Shaping a nanobody to the surface of a PepSY domain-containing protein

The site on this PepSY domain-containing protein from a Gemmataceae bacterium posed a problem of mixed chemistry. A helix, a loop and a stretch of strand set greasy side chains among charged ones and exposed backbone. A binder had to cover the nonpolar parts while offering partners to polar groups that would lose their water. Nothing here was measured experimentally; all structures and binding effects were computational predictions.

The target sequence was: MASVTLEEMQQDDLVMSVARALALANEAAITQGTDPAASLVTITEETPPTGRAWRINYGPREYVNRRGGDLIVVVDERSGDVLRVLRGQ

The starting nanobody was: QVQLVESGGGLVRPGGSLRLSCAASGSSPFVTRMGWYRQAPGKQRELVARISLLGNTKYADSVKGRFTISRDNAKNAVYLQMNSLKPEDTAVYYCNAEVLYDELVDYWGQGTQVTVSS

Modelled complex:
Amino acid sequence: MASVTLEEMQQDDLVMSVARALALANEAAITQGTDPAASLVTITEETPPTGRAWRINYGPREYVNRRGGDLIVVVDERSGDVLRVLRGQ
Amino acid sequence: QVQLVESGGGLVRPGGSLRLSCAASGSSPFVTRMGWYRQAPGKQRELVARISLLGNTKYADSVKGRFTISRDNAKNAVYLQMNSLKPEDTAVYYCNAEVLYDELVDYWGQGTQVTVSS
């Protein structure tokens, strides 16, 4: 077992948190008719009172002319539950 | 549309155990949190236990240490292991699931009777 710094441990936890949230959001997106592989995926942090959440936006790729708005899935970091689904534009 | 089907209720003596099961079925459900509520005659429906998609749990104070909620995400199923049952646990137990279609909507089962009596 290799030793790691505290900062490295915190960075690994963050990466795992984002990856987990993205995987869950992708599952939700597929049920909503949005293909994550065909989307420009943007991930941003939200800090609601319940704790950190990940906002995953599924938008059109720059070179793809897609009708309809973006899909946004907000996943709570700790629970993995979907807090909100939004459709824009 | 999602259907929730509960099973495992029945009659048991004080101190006994029961295991409730509930599975969500339907076309393409994305199920988030799941849980169990109960309603005794003349009382309002109350939370017994809930479990998030990643396994975080919450229990009513009256059941902590006696009841354990768990889930099987592959089956969209939720379970309630009820140990050390007391007469005051007598109620209809309802399965609940929050499911995403166009929006997040709570679905409820029809309920299963649990009776704790000598």

Numbering ran sequentially along each chain, without an antibody scheme. At the start, the nanobody's Phe30 and Leu100 lay against the target helix, its Thr32 and Leu104 met target Val82 on the strand, and its CDR2 reached from the helix to the loop around target Ser79. Every change was made in the nanobody, and each variant was compared with the reference, the best design up to that point, initially the starting sequence.

The first variant changed arginine 33 to leucine in CDR1 and was predicted to weaken binding greatly. Arg33 had only grazed target Asp81, and with leucine the nanobody could not be placed reliably. A branched hydrocarbon may have been a poor neighbor for that carboxylate, though so faint a contact did not explain so large a loss.

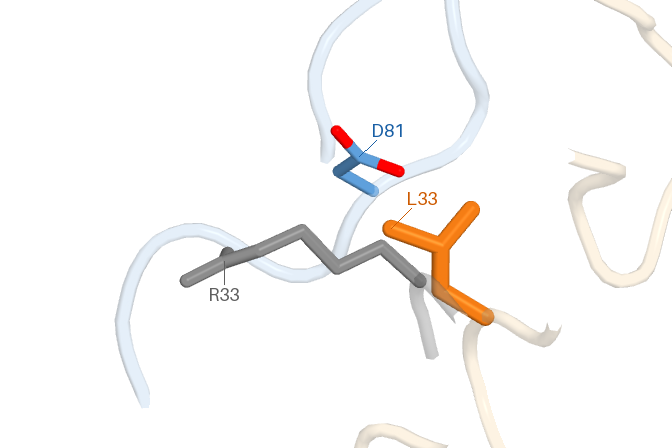
Arginine 33 to leucine near target Asp81, with the old side chain gray, the new one orange and target residues blue. Each close-up shows one of several predicted models, with close polar atoms joined by dashes; the description keeps to bonds found in a majority of the models.

Changing threonine 32 to leucine, also in CDR1, was predicted to weaken binding severely. Thr32 had rested against target Asp81 and Val82, whereas the variant had no dependable binding position. Leucine is longer and lacks a hydroxyl, so it may have crowded the strand while offering it nothing polar.

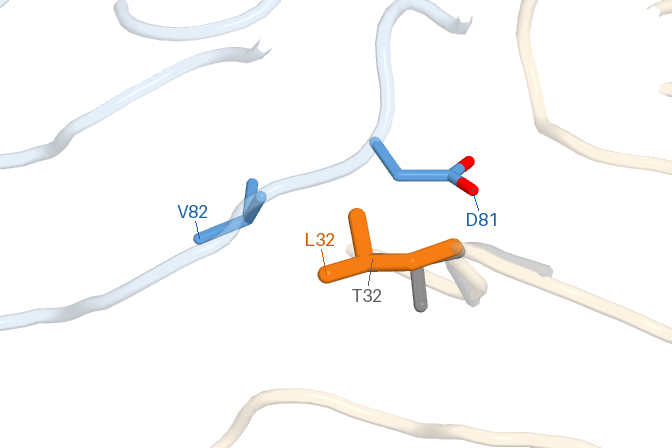
Threonine 32 to leucine, overlaid on the earlier pose, with target Asp81 and Val82.

Threonine 32 to histidine likewise gave a large predicted weakening. No trustworthy arrangement replaced the threonine's contacts with target Asp81 and Val82. Histidine can form hydrogen bonds, so polarity alone was evidently insufficient, and its ring was probably too bulky.

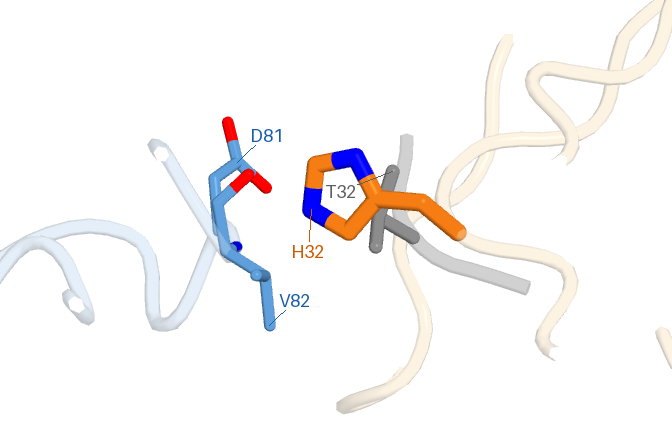
Threonine 32 to histidine beside target Asp81 and Val82.

In CDR2, leucine 53 to valine was predicted to weaken binding sharply. Leu53 had touched target Leu24 and Gly80 while its backbone hydrogen-bonded to target Asp81. The variant's placement was uncertain. Valine is shorter and branches next to the backbone, which may have cost reach or disturbed that bond.

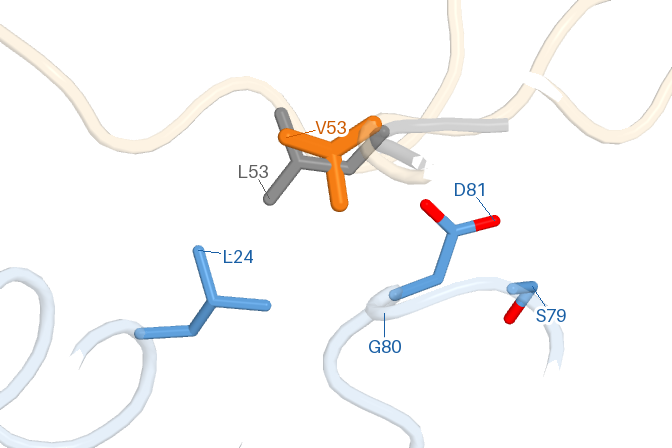
Leucine 53 to valine, overlaid on the earlier pose, with target Leu24, Ser79, Gly80 and Asp81.

Arginine 33 to proline was predicted to weaken binding, plainly but less drastically. The arginine's light touch on target Asp81 gave way to a complex that could not be modelled with confidence. Proline removes a charge and restricts the backbone, but the contacts did not reveal which mattered.

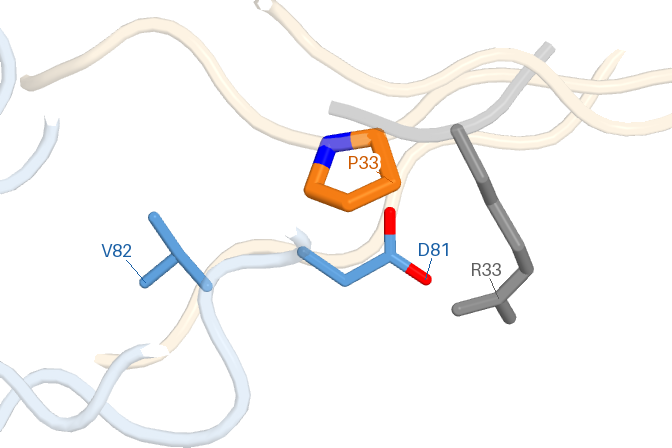
Arginine 33 to proline near target Asp81 and Val82.

The next variant combined serine 28 to tyrosine, leucine 53 to isoleucine, leucine 54 to isoleucine and aspartate 102 to threonine. Predicted binding was far weaker, and no clear docking emerged. Ser28 and Asp102 had been peripheral, but Leu54 had contacted target Arg20, Leu24, Ser79 and Gly80 and shared a backbone hydrogen bond with Ser79. Moving the branch point of both leucines could have upset CDR2, though no single change could be blamed.

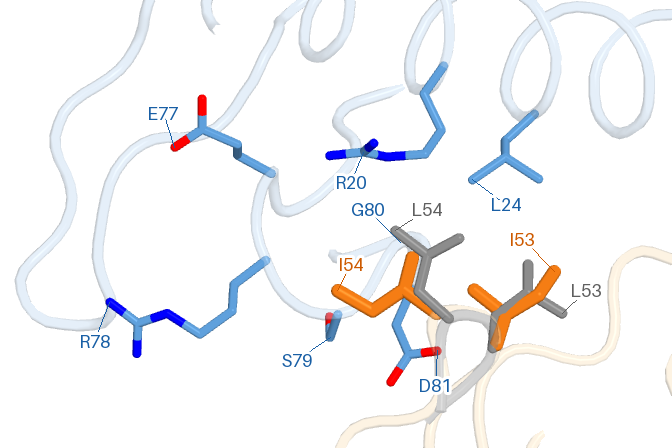
Leucines 53 and 54 to isoleucine, overlaid on the earlier pose, with target Arg20, Leu24 and Glu77 through Asp81.

Arginine 33 to glycine, leucine 100 to tyrosine, tyrosine 101 to phenylalanine and aspartate 102 to asparagine were together predicted to weaken binding greatly. In CDR3, Leu100 had nestled against target Ala28, Gln32 and Val85, and the Tyr101 backbone had bonded to target Gln32. The variant found no reliable position. A tyrosine at 100 may have been too large to fit between helix and strand, but it was not tested alone.

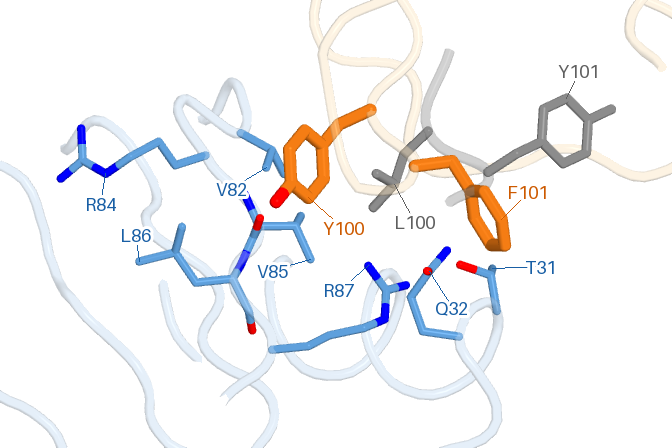
Leucine 100 to tyrosine and tyrosine 101 to phenylalanine, overlaid on the earlier pose, with target residues including Gln32 and Val85.

A large predicted weakening followed leucine 104 to tyrosine in CDR3. Leu104 had made a nonpolar contact with target Val82, and the tyrosine variant could not be docked convincingly. A long, rigid ring with a polar tip perhaps fitted that patch less well.

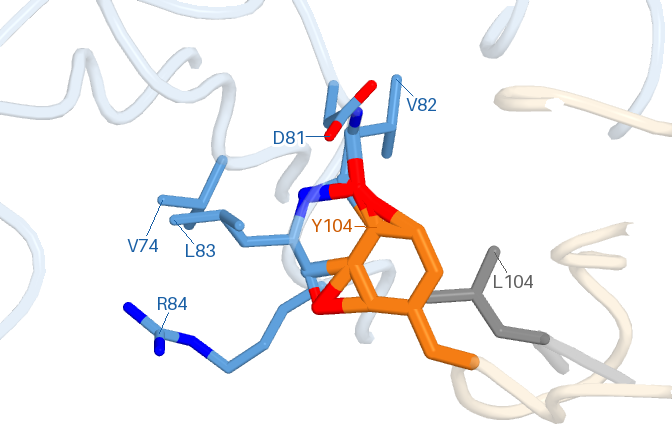
Leucine 104 to tyrosine, with target Val74 and Asp81 through Arg84.

Phenylalanine 30 to tyrosine in CDR1 was also predicted to weaken binding severely. The ring had lain against target Glu27, Ala28, Thr31 and Val82, and adding a hydroxyl left the binding position unresolved. In this version of the interface, the hydroxyl may have lacked room or a partner.

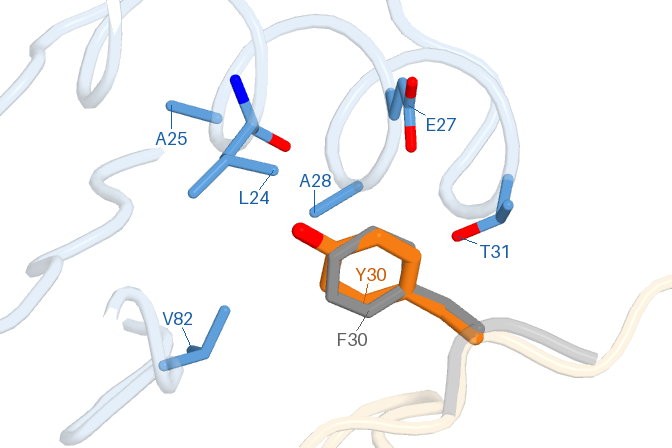
Phenylalanine 30 to tyrosine, overlaid on the earlier pose, with target Leu24, Ala25, Glu27, Ala28, Thr31 and Val82.

With asparagine 56 to leucine in CDR2, predicted binding became much weaker. Asn56 had leaned on Arg78 in the target loop, while the variant had no well-defined placement. Leucine is similar in size but cannot hydrogen-bond through its side chain, suggesting that this edge preferred a polar group.

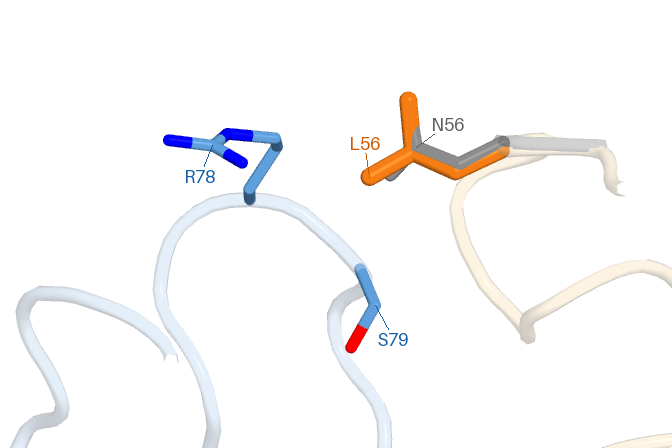
Asparagine 56 to leucine, overlaid on the earlier pose, with target Arg78 and Ser79.

Another variant joined arginine 33 to glycine, leucine 54 to tyrosine, leucine 100 to proline and leucine 104 to tyrosine, and was predicted to weaken binding greatly. It replaced leucines that had touched the target's helix, loop and strand, and yielded no credible complex. The change at 104 had been damaging alone, so little could be concluded about the others.

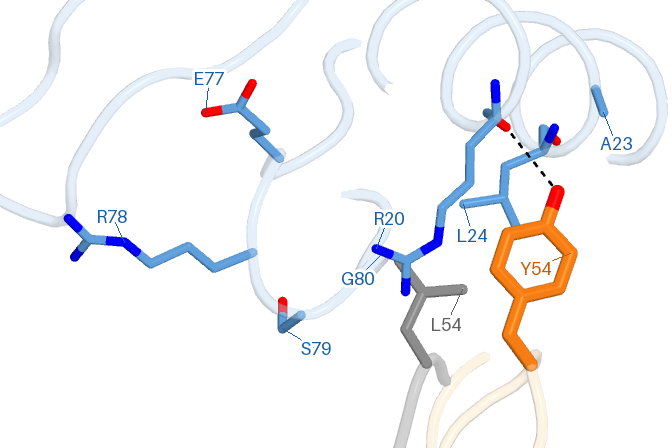
Leucine 54 to tyrosine, with target Arg20, Ala23, Leu24 and Glu77 through Gly80.

Serine 28 to glycine, arginine 33 to proline, leucine 53 to arginine and aspartate 102 to glycine were together predicted to strengthen binding greatly, and this variant became the reference. Arg53 gave up the leucine's contact with target Leu24 but formed a salt bridge with target Glu27. It kept the backbone bond to target Asp81 and added one to target Ser79. Pro33 settled against target Asp81, the Gly102 backbone took over from Tyr101 in bonding to target Gln32, and Gly28 still only brushed target Thr31.

Arginine's long chain and positive tip plausibly suited a position within reach of an acid, but the gain belonged to the whole set. Proline 33 had been unfavorable alone, so either its effect depended on the other changes or they outweighed it.

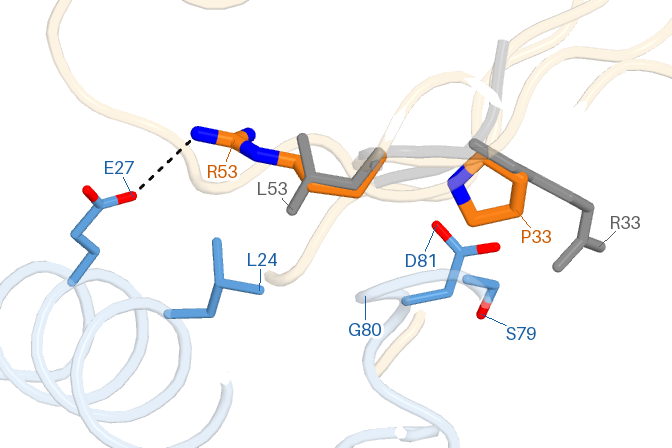
Leucine 53 to arginine and arginine 33 to proline, with target Leu24, Glu27, Ser79, Gly80 and Asp81.

On this new reference, threonine 32 to valine was predicted to weaken binding. Thr32 now hydrogen-bonded to target Asp81 and to the backbone of target Val82. Valine touched both residues but made neither bond. Because the two side chains have nearly the same shape, the comparison pointed to the hydroxyl as the useful feature.

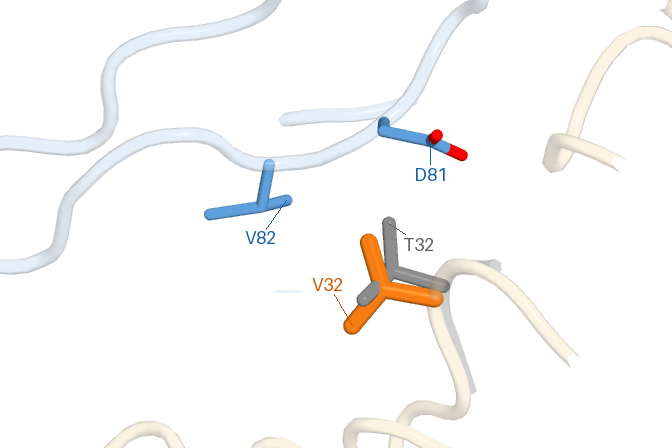
Threonine 32 to valine beside target Asp81 and Val82.

Predicted binding weakened sharply with the combination of threonine 32 to tyrosine, leucine 54 to phenylalanine, glutamate 98 to methionine and leucine 104 to glycine. The variant could not be positioned with any certainty. Glu98 had scarcely reached target Val82, so likelier causes were a ring at the apparently tight position 32, a ring at 54, or the loss of the side chain covering target Val82 and Leu83.

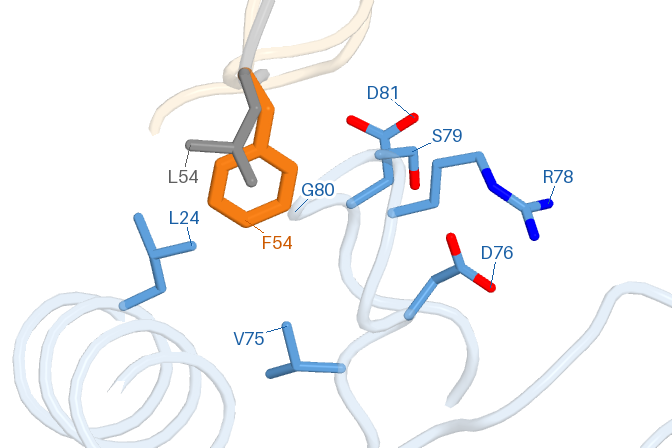
Leucine 54 to phenylalanine, overlaid on the earlier pose, with target Leu24, Val75, Asp76 and Arg78 through Asp81.

Glycine 28 to arginine, proline 29 to lysine, arginine 53 to tyrosine and asparagine 56 to tyrosine together produced a large predicted weakening, with no dependable model of the complex. Positions 28, 29 and 56 had been making only glancing contacts. Tyrosine at 53 could not reproduce the salt bridge to target Glu27, a plausible cause that this variant did not isolate.

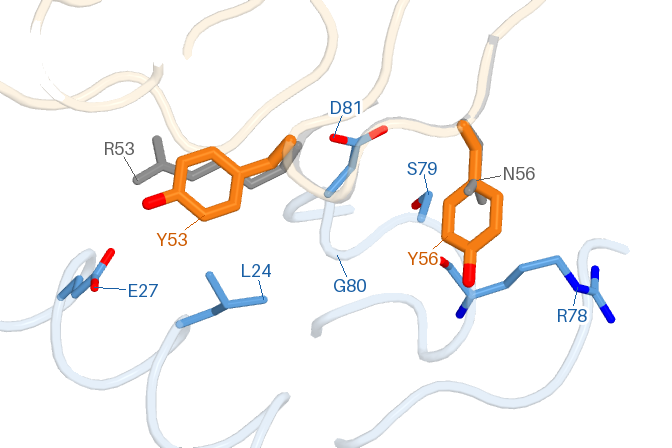
Arginine 53 and asparagine 56 to tyrosine, overlaid on the earlier pose, with target Leu24, Glu27 and Arg78 through Asp81.

Leucine 104 to asparagine was predicted to weaken binding greatly. Leu104 had covered target Val82 and Leu83, but the amide held no lasting contact. The nanobody's Phe30 also lost target Ala28 and Val82, and its Arg53 no longer pressed against target Asp81. Its Leu100 and Tyr101 picked up target Leu83 and Val85, respectively, without making up the loss. The leucine therefore seemed to help seat the wider interface.

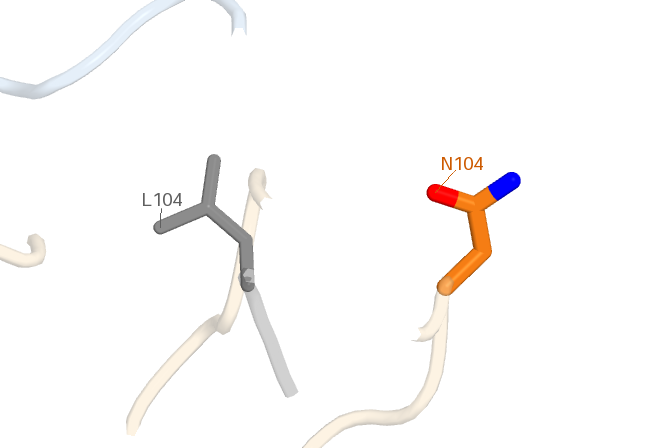
Leucine 104 to asparagine, with the earlier nanobody overlaid on the new pose.

Proline 29 to phenylalanine in CDR1 was predicted to strengthen binding, and the change was carried into the reference. Proline had skimmed target Thr31, and the ring only skimmed target Thr31 and Gln32. Elsewhere, however, the Gly28 backbone gained a hydrogen bond to target Gln32, and the Gly102 backbone gained one to target Arg87. The benefit was probably indirect, perhaps because removing proline let the loop settle differently.

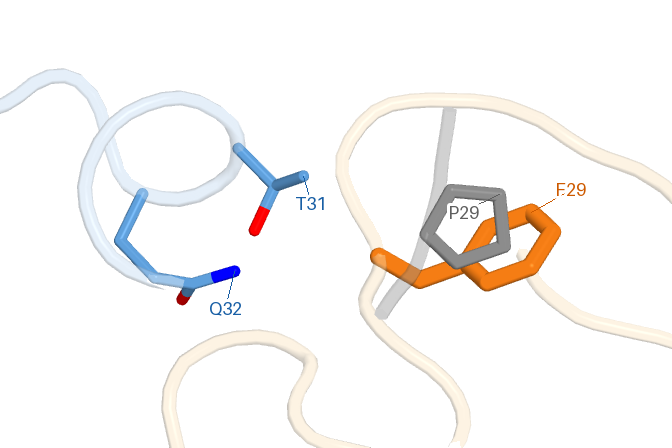
Proline 29 to phenylalanine near target Thr31 and Gln32.

Phenylalanine 29 to isoleucine, phenylalanine 30 to tyrosine, threonine 32 to serine and tyrosine 101 to alanine together left predicted binding about the same, and the reference was retained. Positions 29 and 101 stayed marginal. Ser32 lost the bond to target Asp81 but kept the one to the target's Val82 backbone, consistent with a small hydroxyl sufficing. Tyr30 preserved the phenylalanine's contacts with target Glu27, Ala28 and Val82, so its earlier penalty apparently depended on the surrounding sequence.

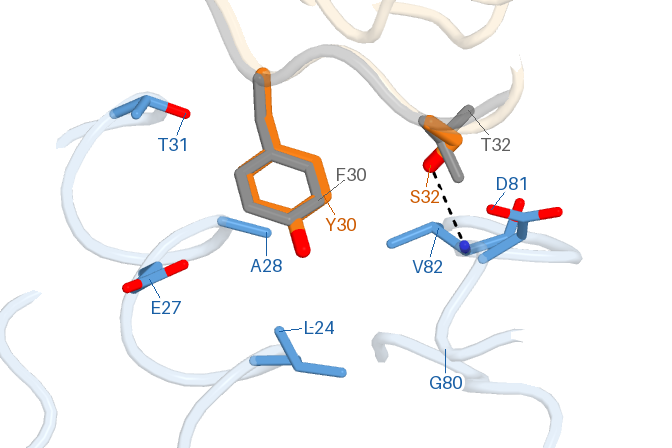
Phenylalanine 30 to tyrosine and threonine 32 to serine, with target Leu24, Glu27, Ala28, Thr31 and Gly80 through Val82.

A variant with phenylalanine 30 to methionine, leucine 54 to valine, tyrosine 101 to aspartate and leucine 104 to phenylalanine was predicted to weaken binding greatly. Met30 and Arg53 gained contact with target Leu24, and Phe104 extended to target Val85. Yet Val54 lost target Leu24, Asp101 made no persistent contact, and the hydrogen bonds from Gly28 and Thr32 disappeared. Extra nonpolar contact seemingly could not replace those bonds, though the responsible change was unclear.

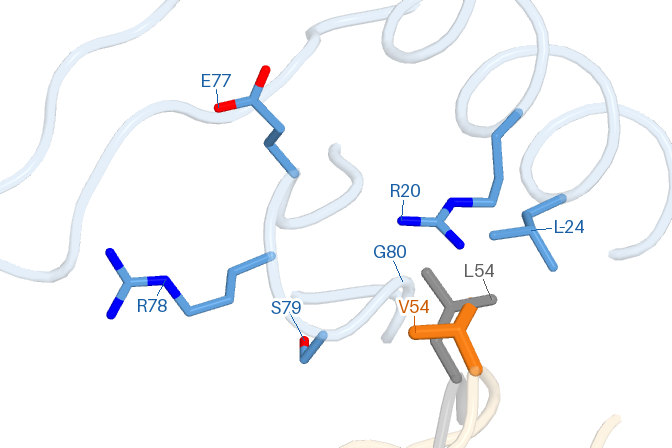
Leucine 54 to valine, with target Arg20, Leu24 and Glu77 through Gly80.

The best design overall carried serine 28 to glycine, proline 29 to phenylalanine, arginine 33 to proline, leucine 53 to arginine and aspartate 102 to glycine. It was predicted to bind far more strongly than the start, with a confidently modelled interface.

Its sequence was: QVQLVESGGGLVRPGGSLRLSCAASGSGFFVTPMGWYRQAPGKQRELVARISRLGNTKYADSVKGRFTISRDNAKNAVYLQMNSLKPEDTAVYYCNAEVLYGELVDYWGQGTQVTVSS

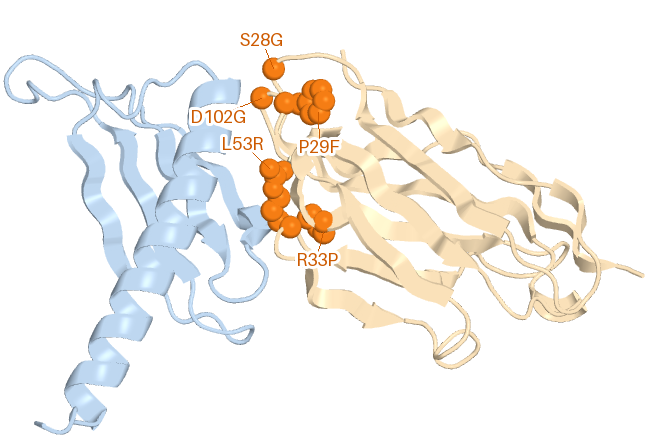
The whole final complex, with the target pale blue, the nanobody pale orange and side chains differing from the start as orange spheres.

The predictions favored a binder that bridged helix and strand with nonpolar side chains: an aromatic ring at 30 over target Ala28 and Val82, and leucines at 54 against target Leu24, at 100 against target Val85, and at 104 along target Val82 to Arg84. Of these leucines, only the one at 104 was tested alone. Among the polar groups, they favored a small hydroxyl at 32 for the strand, and Ser52 and Asn56 bonding to the backbone of the target loop. As a set, they favored arginine at 53 facing target Glu27, proline at 33 against target Asp81, and glycines at 28 and 102, whose backbones reached target Gln32 and, from 102, Arg87. Phenylalanine was preferred to proline at 29.

The predictions disfavored bulk or loss of the hydroxyl at 32, valine at 53, leucine at 33 or 56, and tyrosine or asparagine at 104. Tyrosine at 30 and proline at 33 were each unfavorable alone in the starting design, and were accommodated only alongside other changes.